# Recognition of phage T7 protein 5.3 by a helical minibinder

The surface that this binder covers on protein 5.3 of Escherichia phage T7 is one face of a helix, together with neighbouring loops and short stretches of strand. Alanine, methionine, leucine and tyrosine make much of it nonpolar, with acidic side chains along its borders. The 63-residue minibinder meets it with its second and third helices and the loop between them.

Target sequence: MNERHLTGAASEMLVAYKFTKAGYTVYYPMLTQSKEDLVVCKDGKFSKVQVKTATTVQTNTGDAKQVRLGGCGRSEYKDGDFDILAVVVDEDVLIFTWDEVKGKTSMCVGKRNKGIKL

Starting binder sequence: MEELIRRLRAAAKEATDDERDAIYFALEQIRQQGGNPRFMRLARRFLAWLERQAEKRRRAANQ

A model of the two together, with the target as the first chain:
Amino acid sequence: MNERHLTGAASEMLVAYKFTKAGYTVYYPMLTQSKEDLVVCKDGKFSKVQVKTATTVQTNTGDAKQVRLGGCGRSEYKDGDFDILAVVVDEDVLIFTWDEVKGKTSMCVGKRNKGIKL
Amino acid sequence: MEELIRRLRAAAKEATDDERDAIYFALEQIRQQGGNPRFMRLARRFLAWLERQAEKRRRAANQ
Repeated sequence: MNERHLTGAASEMLVAYKFTKAGYTVYYPMLTQSKEDLVVCKDGKFSKVQVKTATTVQTNTGDAKQVRLGGCGRSEYKDGDFDILAVVVDEDVLIFTWDEVKGKTSMCVGKRNKGIKL
Repeated sequence: MEELIRRLRAAAKEATDDERDAIYFALEQIRQQGGNPRFMRLARRFLAWLERQAEKRRRAANQ
């Protein structure tokens, strides 16, 4: 099993923990067919969550943290796939709404795309 | 399942504070989610990651 799969599992577990600490109930899809990684509920509202681990990329101004949301000029996700994107940056979890990320093929997080720290 | 729980508890002894919090969360979720094969696969991968991190720290400490 490669390092990326192990890092992804750690990120999903961290996100589930952080949502629980923030007062959400966390639900895991039973089947592998669902696109979302988990579902969270607070105050009777259910939200589908997609987890991504930020990677370091080099830019002209130094290193940046980036998530990939598509390829070949096309977003991987469509409306209804998730309500919340949870991005793991080191040990922090930053959350973004679908509206904040829809249509993107990638996103640099931390500066322009700050999200909400969970 | 008994082996996964045992290894997670062992990993907690060598974990950072943040890792240990996530381990105890995972142990509680195993009690609640143990019939969910997707979650169990996630928990096993998390354990493998924890064990690699602990090994990396031990190697660094021996330098």

All structures and changes in binding described here are computed predictions, and none has been checked by measurement. Each mutant is made from the incumbent, the best design so far, and compared with it. Mutations are always in the binder.

## The target's helix and its flanking loops

The first mutant has glutamate in place of Asp21, valine in place of Ile23 and tyrosine in place of Trp49. The predicted verdict is an equivalent binder. Glutamate rests against the target's Tyr17 as aspartate does, and neither residue at position 23 makes a lasting contact. Tyrosine keeps the tryptophan's partners on the target, Leu6 and Ala10, and adds Thr7. These conservative mutations are not carried forward.

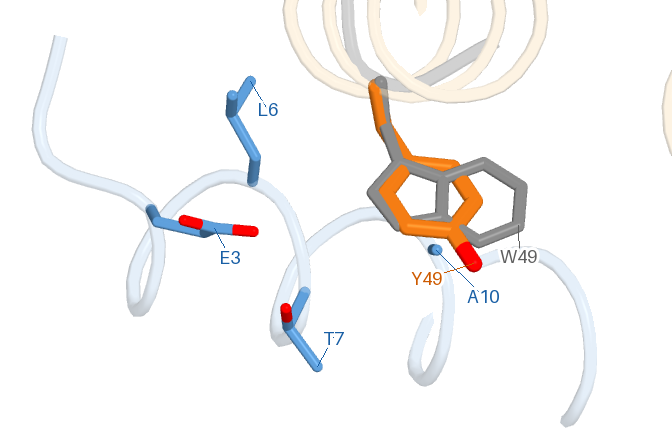
Tyrosine (orange) in place of Trp49 (gray), with target residues Glu3, Leu6, Thr7 and Ala10 in blue. Throughout, dashed lines are the polar contacts of just the one model drawn; only those that persist from model to model count as bonds in the text.

With tyrosine in place of Trp49 as the only mutation, interaction with the target is predicted to be disfavoured. This mutant cannot be placed reliably on the target, so no new contacts explain the loss. Comparison with the previous mutant suggests that the effect of the smaller ring depends on the rest of the binder.

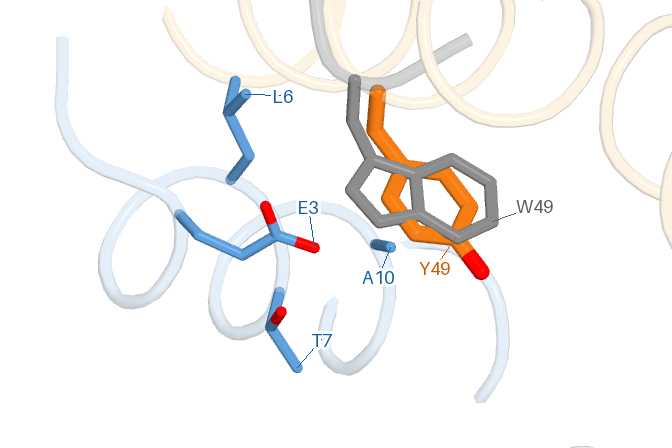
Tyrosine in place of Trp49, near the target's Glu3, Leu6, Thr7 and Ala10.

The expectation is that leucine in place of Asp21 leaves binding about unchanged. Aspartate lies against the target's Tyr17, whereas leucine only grazes it. A nonpolar side chain presumably gains little unless it reaches a surface that it can bury.

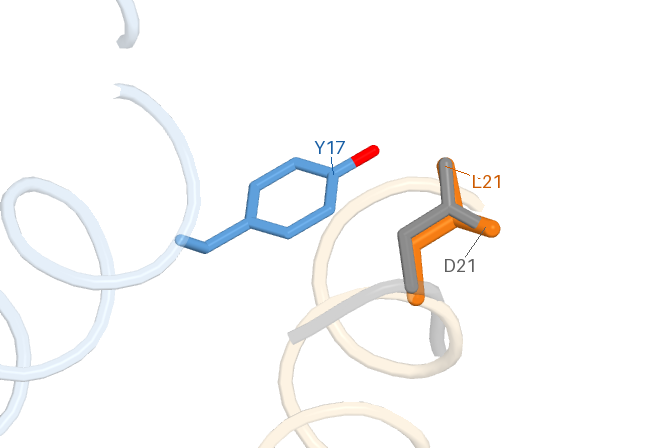
Leucine in place of Asp21, beside the target's Tyr17.

With leucine in place of Arg38, the binder is predicted to hold the target less avidly. Arginine forms a salt bridge with the target's Asp37 and hydrogen bonds to Ser34 and the backbone of Leu31 and Glu36. Leucine settles along the target loop from Pro29 to Thr32, but this added packing apparently cannot replace the polar network.

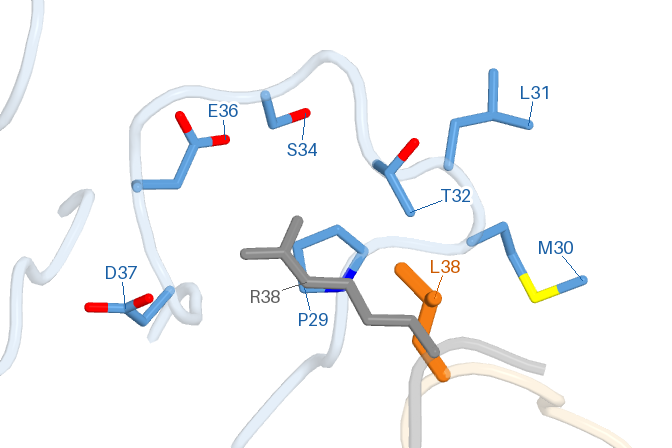
Leucine in place of Arg38, with the target's Pro29 to Thr32, Ser34, Glu36 and Asp37.

For isoleucine in place of Ala48, the computed verdict is an equivalent binder. Either side chain touches the target's Leu6, and the extra bulk finds no new partner. The starting design remains the incumbent.

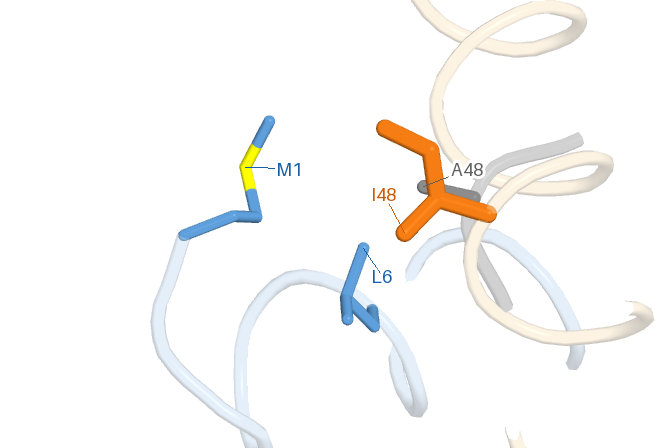
Isoleucine in place of Ala48, with the target's Met1 and Leu6.

## The borders, from target Glu91 to Tyr28 and Glu3

With leucine in place of Asp18, glutamate in place of Asp21 and leucine in place of Phe39, interaction is predicted to be favoured. Asp18 holds a negative charge close to the target's Glu91; leucine removes that charge and also reaches the target's Leu14. Glu21 adds a hydrogen bond to the target's Tyr17. Leu39 gives up the target's Met13 but stays against Tyr28, to which the binder's Gln29 now hydrogen-bonds. Relief of repulsion is a plausible contribution, although no mutation can be credited separately. This triple mutant becomes the incumbent.

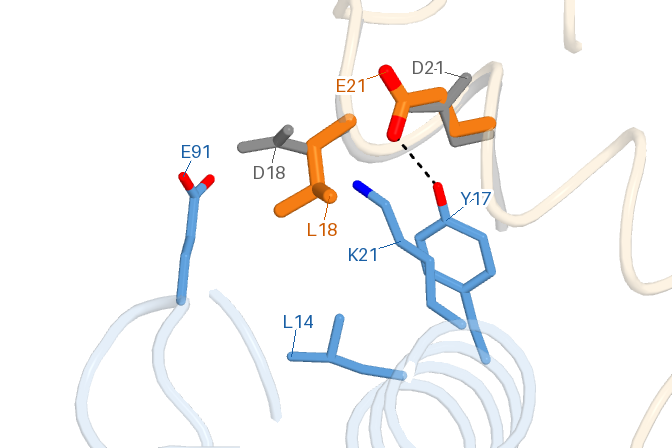
Leucine in place of Asp18 and glutamate in place of Asp21, with the target's Leu14, Tyr17, Lys21 and Glu91.

Tyrosine in place of Trp49, arginine in place of Lys56 and glutamate in place of Ala61 are together expected to weaken binding. In the incumbent, Trp49 donates a hydrogen bond to the backbone of the target's His5, and Lys56 pairs with the target's Glu3. Both interactions disappear, while position 61 stays clear of the target. The contacts do not settle which mutation is responsible.

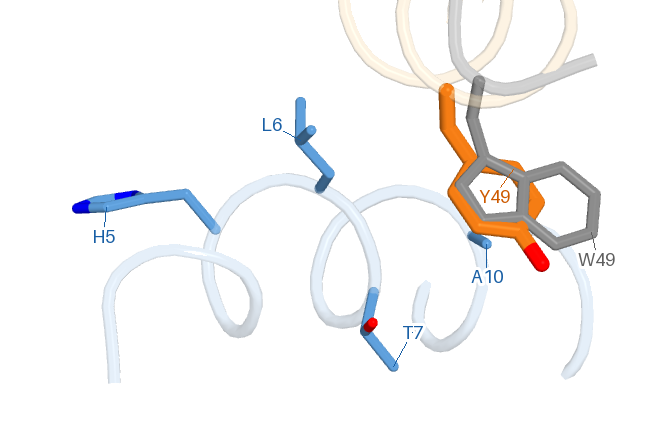
Tyrosine in place of Trp49, with the target's His5, Leu6, Thr7 and Ala10.

With histidine in place of Gln33, the modelled binder holds the target less avidly. Glutamine lies against the target's Tyr28, which histidine scarcely reaches, and the binder's Arg38 loses its packing against the same tyrosine and the adjacent Pro29. The flexible amide may simply fit this edge better than a rigid ring.

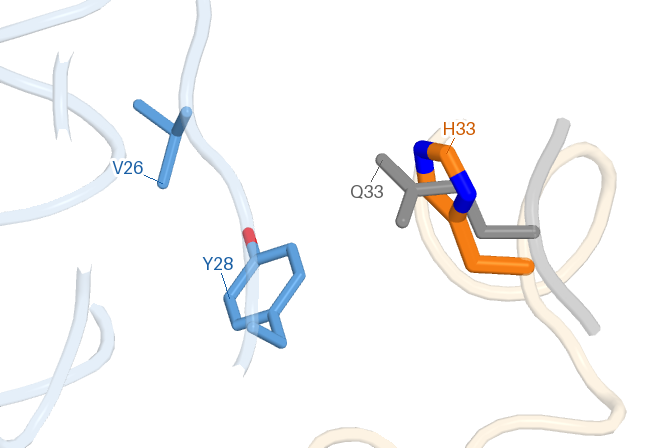
Histidine in place of Gln33, with the target's Val26 and Tyr28.

For arginine in place of Leu18, leucine in place of Arg38 and histidine in place of Lys56, the predicted verdict is a severely impaired binder. No dependable arrangement of the complex emerges, so the new contacts are unknown. The mutations remove the side chains that cover the target's Leu14 and form salt bridges with its Asp37 and Glu3, and these losses may compound one another.

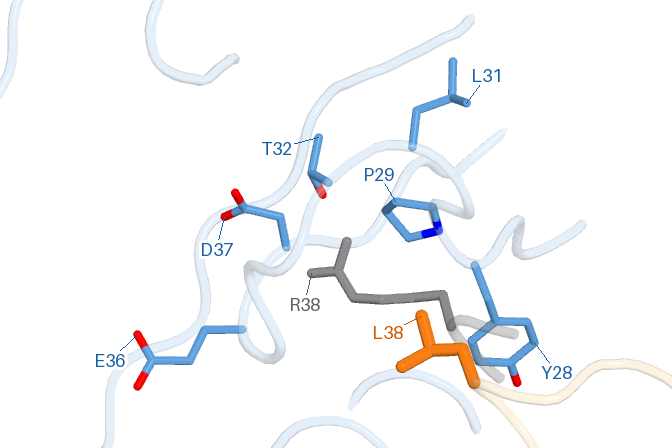
Leucine in place of Arg38, with the target's Tyr28, Pro29, Leu31, Thr32, Glu36 and Asp37.

## Across the target from Leu6 to Asp37

When tyrosine in place of Trp49 is the sole mutation in the present incumbent, interaction is predicted to be slightly favoured. Tyrosine stays against the target's Leu6 and Ala10 but loses His5, so the contacts do not explain the small gain. The same mutation is unfavourable in the starting design, a reminder that background matters. By comparison, the earlier loss with Arg56 and Glu61 probably involves one or both of those residues. Tyr49 joins the incumbent.

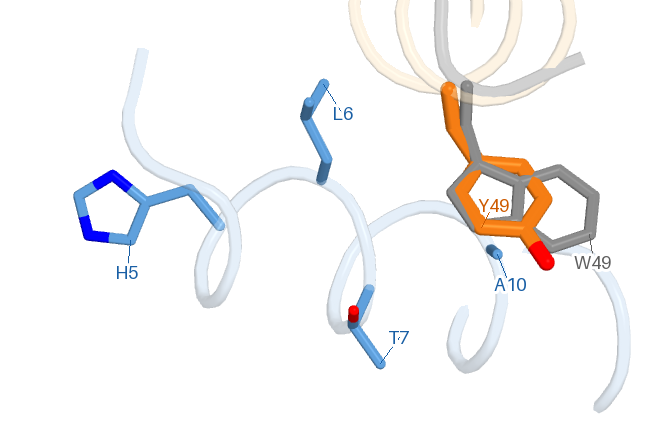
Tyrosine in place of Trp49, beside the target's His5, Leu6, Thr7 and Ala10.

The expectation is that tyrosine in place of Ala22 weakens binding. Alanine only brushes the target's Met13, while tyrosine reaches Leu14 and Tyr17. However, the binder's Leu18 loses contact with the target's Leu14 and Glu91, and Glu21 no longer leans on Tyr17. The large ring seems to make its contacts at its neighbours' expense.

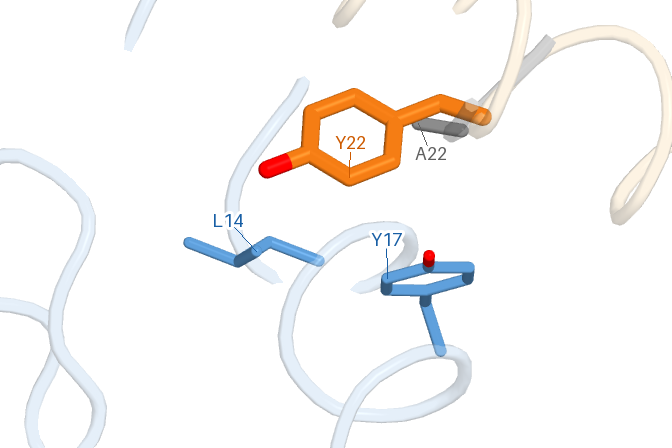
Tyrosine in place of Ala22, with the target's Leu14 and Tyr17.

With valine in place of Arg38, the binder is computed to bind less avidly. Valine touches the target's Tyr28 and Met30, but cannot supply the salt bridge to Asp37 or the hydrogen bond to the backbone of Glu36. Like leucine, it appears to be a poor substitute for a long, charged donor.

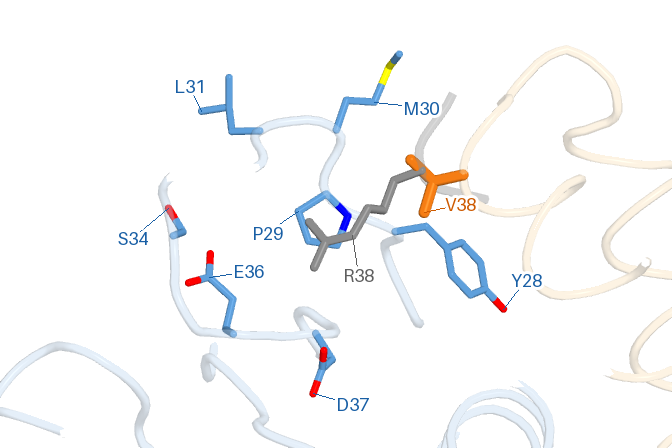
Valine in place of Arg38, with the target's Tyr28 to Leu31, Ser34, Glu36 and Asp37.

For methionine in place of Tyr49, the modelled verdict is an impaired binder. The ring's seat on the target's Leu6 and Ala10 gives way to glancing contact with Ala9 and Ser11. The whole binder shifts, and its Ala26 parts from the target's Met13. A flat aromatic side chain may be what locates this end of the interface.

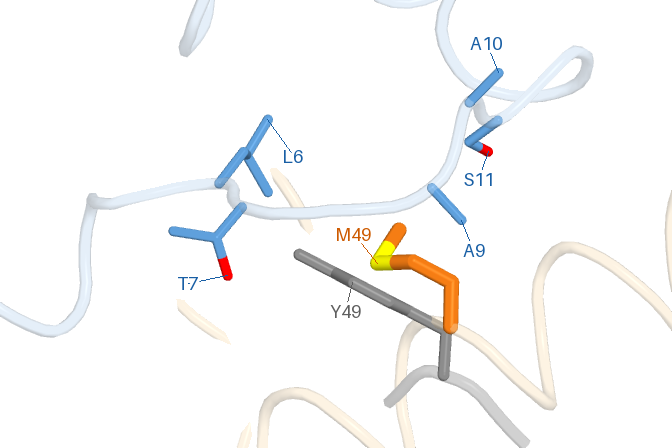
Methionine in place of Tyr49, with the target's Leu6, Thr7, Ala9, Ala10 and Ser11.

With glutamate in place of Arg45, interaction is predicted to be strongly disfavoured. Arginine merely skims the target's Leu6 and Ala9, whereas glutamate contacts Ala9 and hydrogen-bonds to His5, so direct contacts alone would suggest a gain. Charge is a likelier explanation: the target's Glu12 is close enough to pair with Arg45 in some of the modelled complexes, and it would repel a carboxylate.

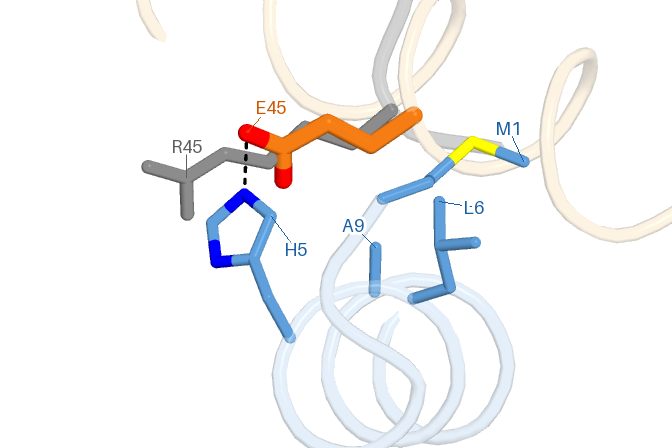
Glutamate in place of Arg45, with the target's Met1, His5, Leu6 and Ala9.

## Target Met13, Leu14 and the nearby acids

Leucine in place of Ala22 is expected to strengthen binding greatly. Where alanine hardly reaches the target's Met13, leucine nestles against Met13, Leu14 and Tyr17. The binder's Glu21 again loses its packing on Tyr17, but Leu18 now stays against the target's Glu91. Leucine probably fills a nonpolar hollow for which alanine is too small and tyrosine too bulky or rigid. This mutant becomes the incumbent.

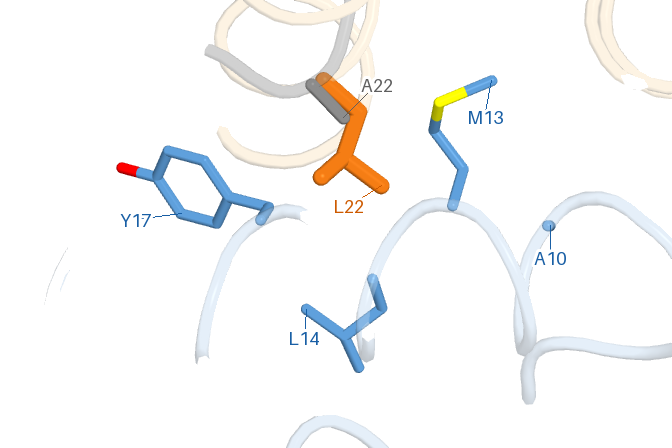
Leucine in place of Ala22, with the target's Ala10, Met13, Leu14 and Tyr17.

With lysine in place of Leu42, the binder is predicted to bind less avidly. Leucine sits among the target's Ala9, Glu12, Met13 and Tyr28. Lysine forms salt bridges with Glu12 and Asp37, but abandons Ala9 and Met13. The new ion pairs probably fail to repay the lost packing and the cost of stripping water from a charge.

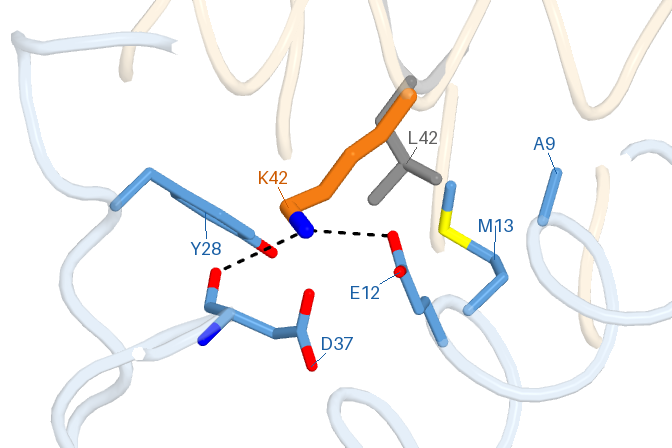
Lysine in place of Leu42, with the target's Ala9, Glu12, Met13, Tyr28 and Asp37.

For threonine in place of Leu18, the predicted verdict is an equivalent binder. Both touch the target's Glu91, and threonine adds a hydrogen bond to it, while the binder's Arg38 loses its salt bridge. Position 18 appears to accept either a polar or a nonpolar neutral residue. The incumbent keeps its leucine.

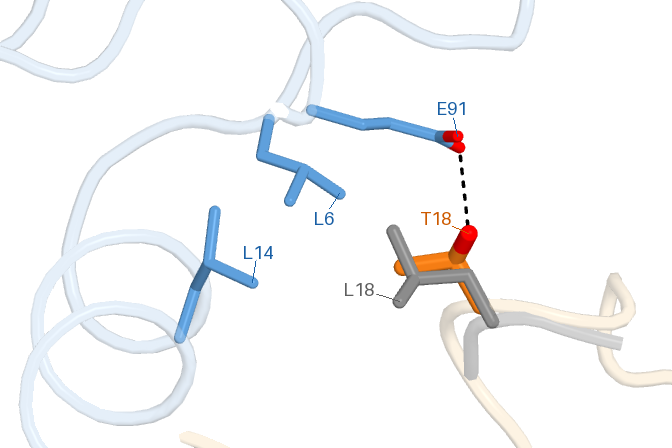
Threonine in place of Leu18, with the target's Leu6, Leu14 and Glu91.

## The interface as a whole

The best design of the series has leucine in place of Asp18, Ala22 and Phe39, glutamate in place of Asp21 and tyrosine in place of Trp49. It is predicted to bind far better than the starting design, and its interface is modelled with confidence.

Final binder sequence: MEELIRRLRAAAKEATDLERELIYFALEQIRQQGGNPRLMRLARRFLAYLERQAEKRRRAANQ

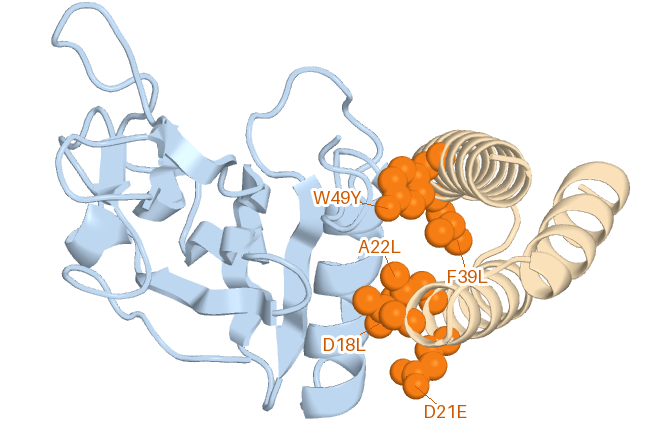
The final complex, with the target in pale blue, the binder in pale orange and the side chains that differ from the start as orange spheres.

The predictions favour a nonpolar core around the target's Met13. Leucine at binder position 22 gives the clearest single gain, and leucine is preferred to lysine at 42. The binder's Phe25, Ala26 and Phe46 complete this core, although no mutant tests them. Position 49 does best with an aromatic ring over the target's Ala10, the choice of tyrosine or tryptophan depending on the background.

Around the core, the predictions favour side chains that complement the target's acids and polar groups: arginine at 38 facing Asp37, arginine at 45 near Glu12, glutamine at 33 beside Tyr28 and, more tentatively, a neutral residue at 18 beside Glu91. Positions 21 and 48 tolerate the alternatives tried. The changes to avoid are above all an acid at 45, and also an aliphatic residue at 38, lysine at 42, histidine at 33, methionine at 49 and a ring as large as tyrosine at 22.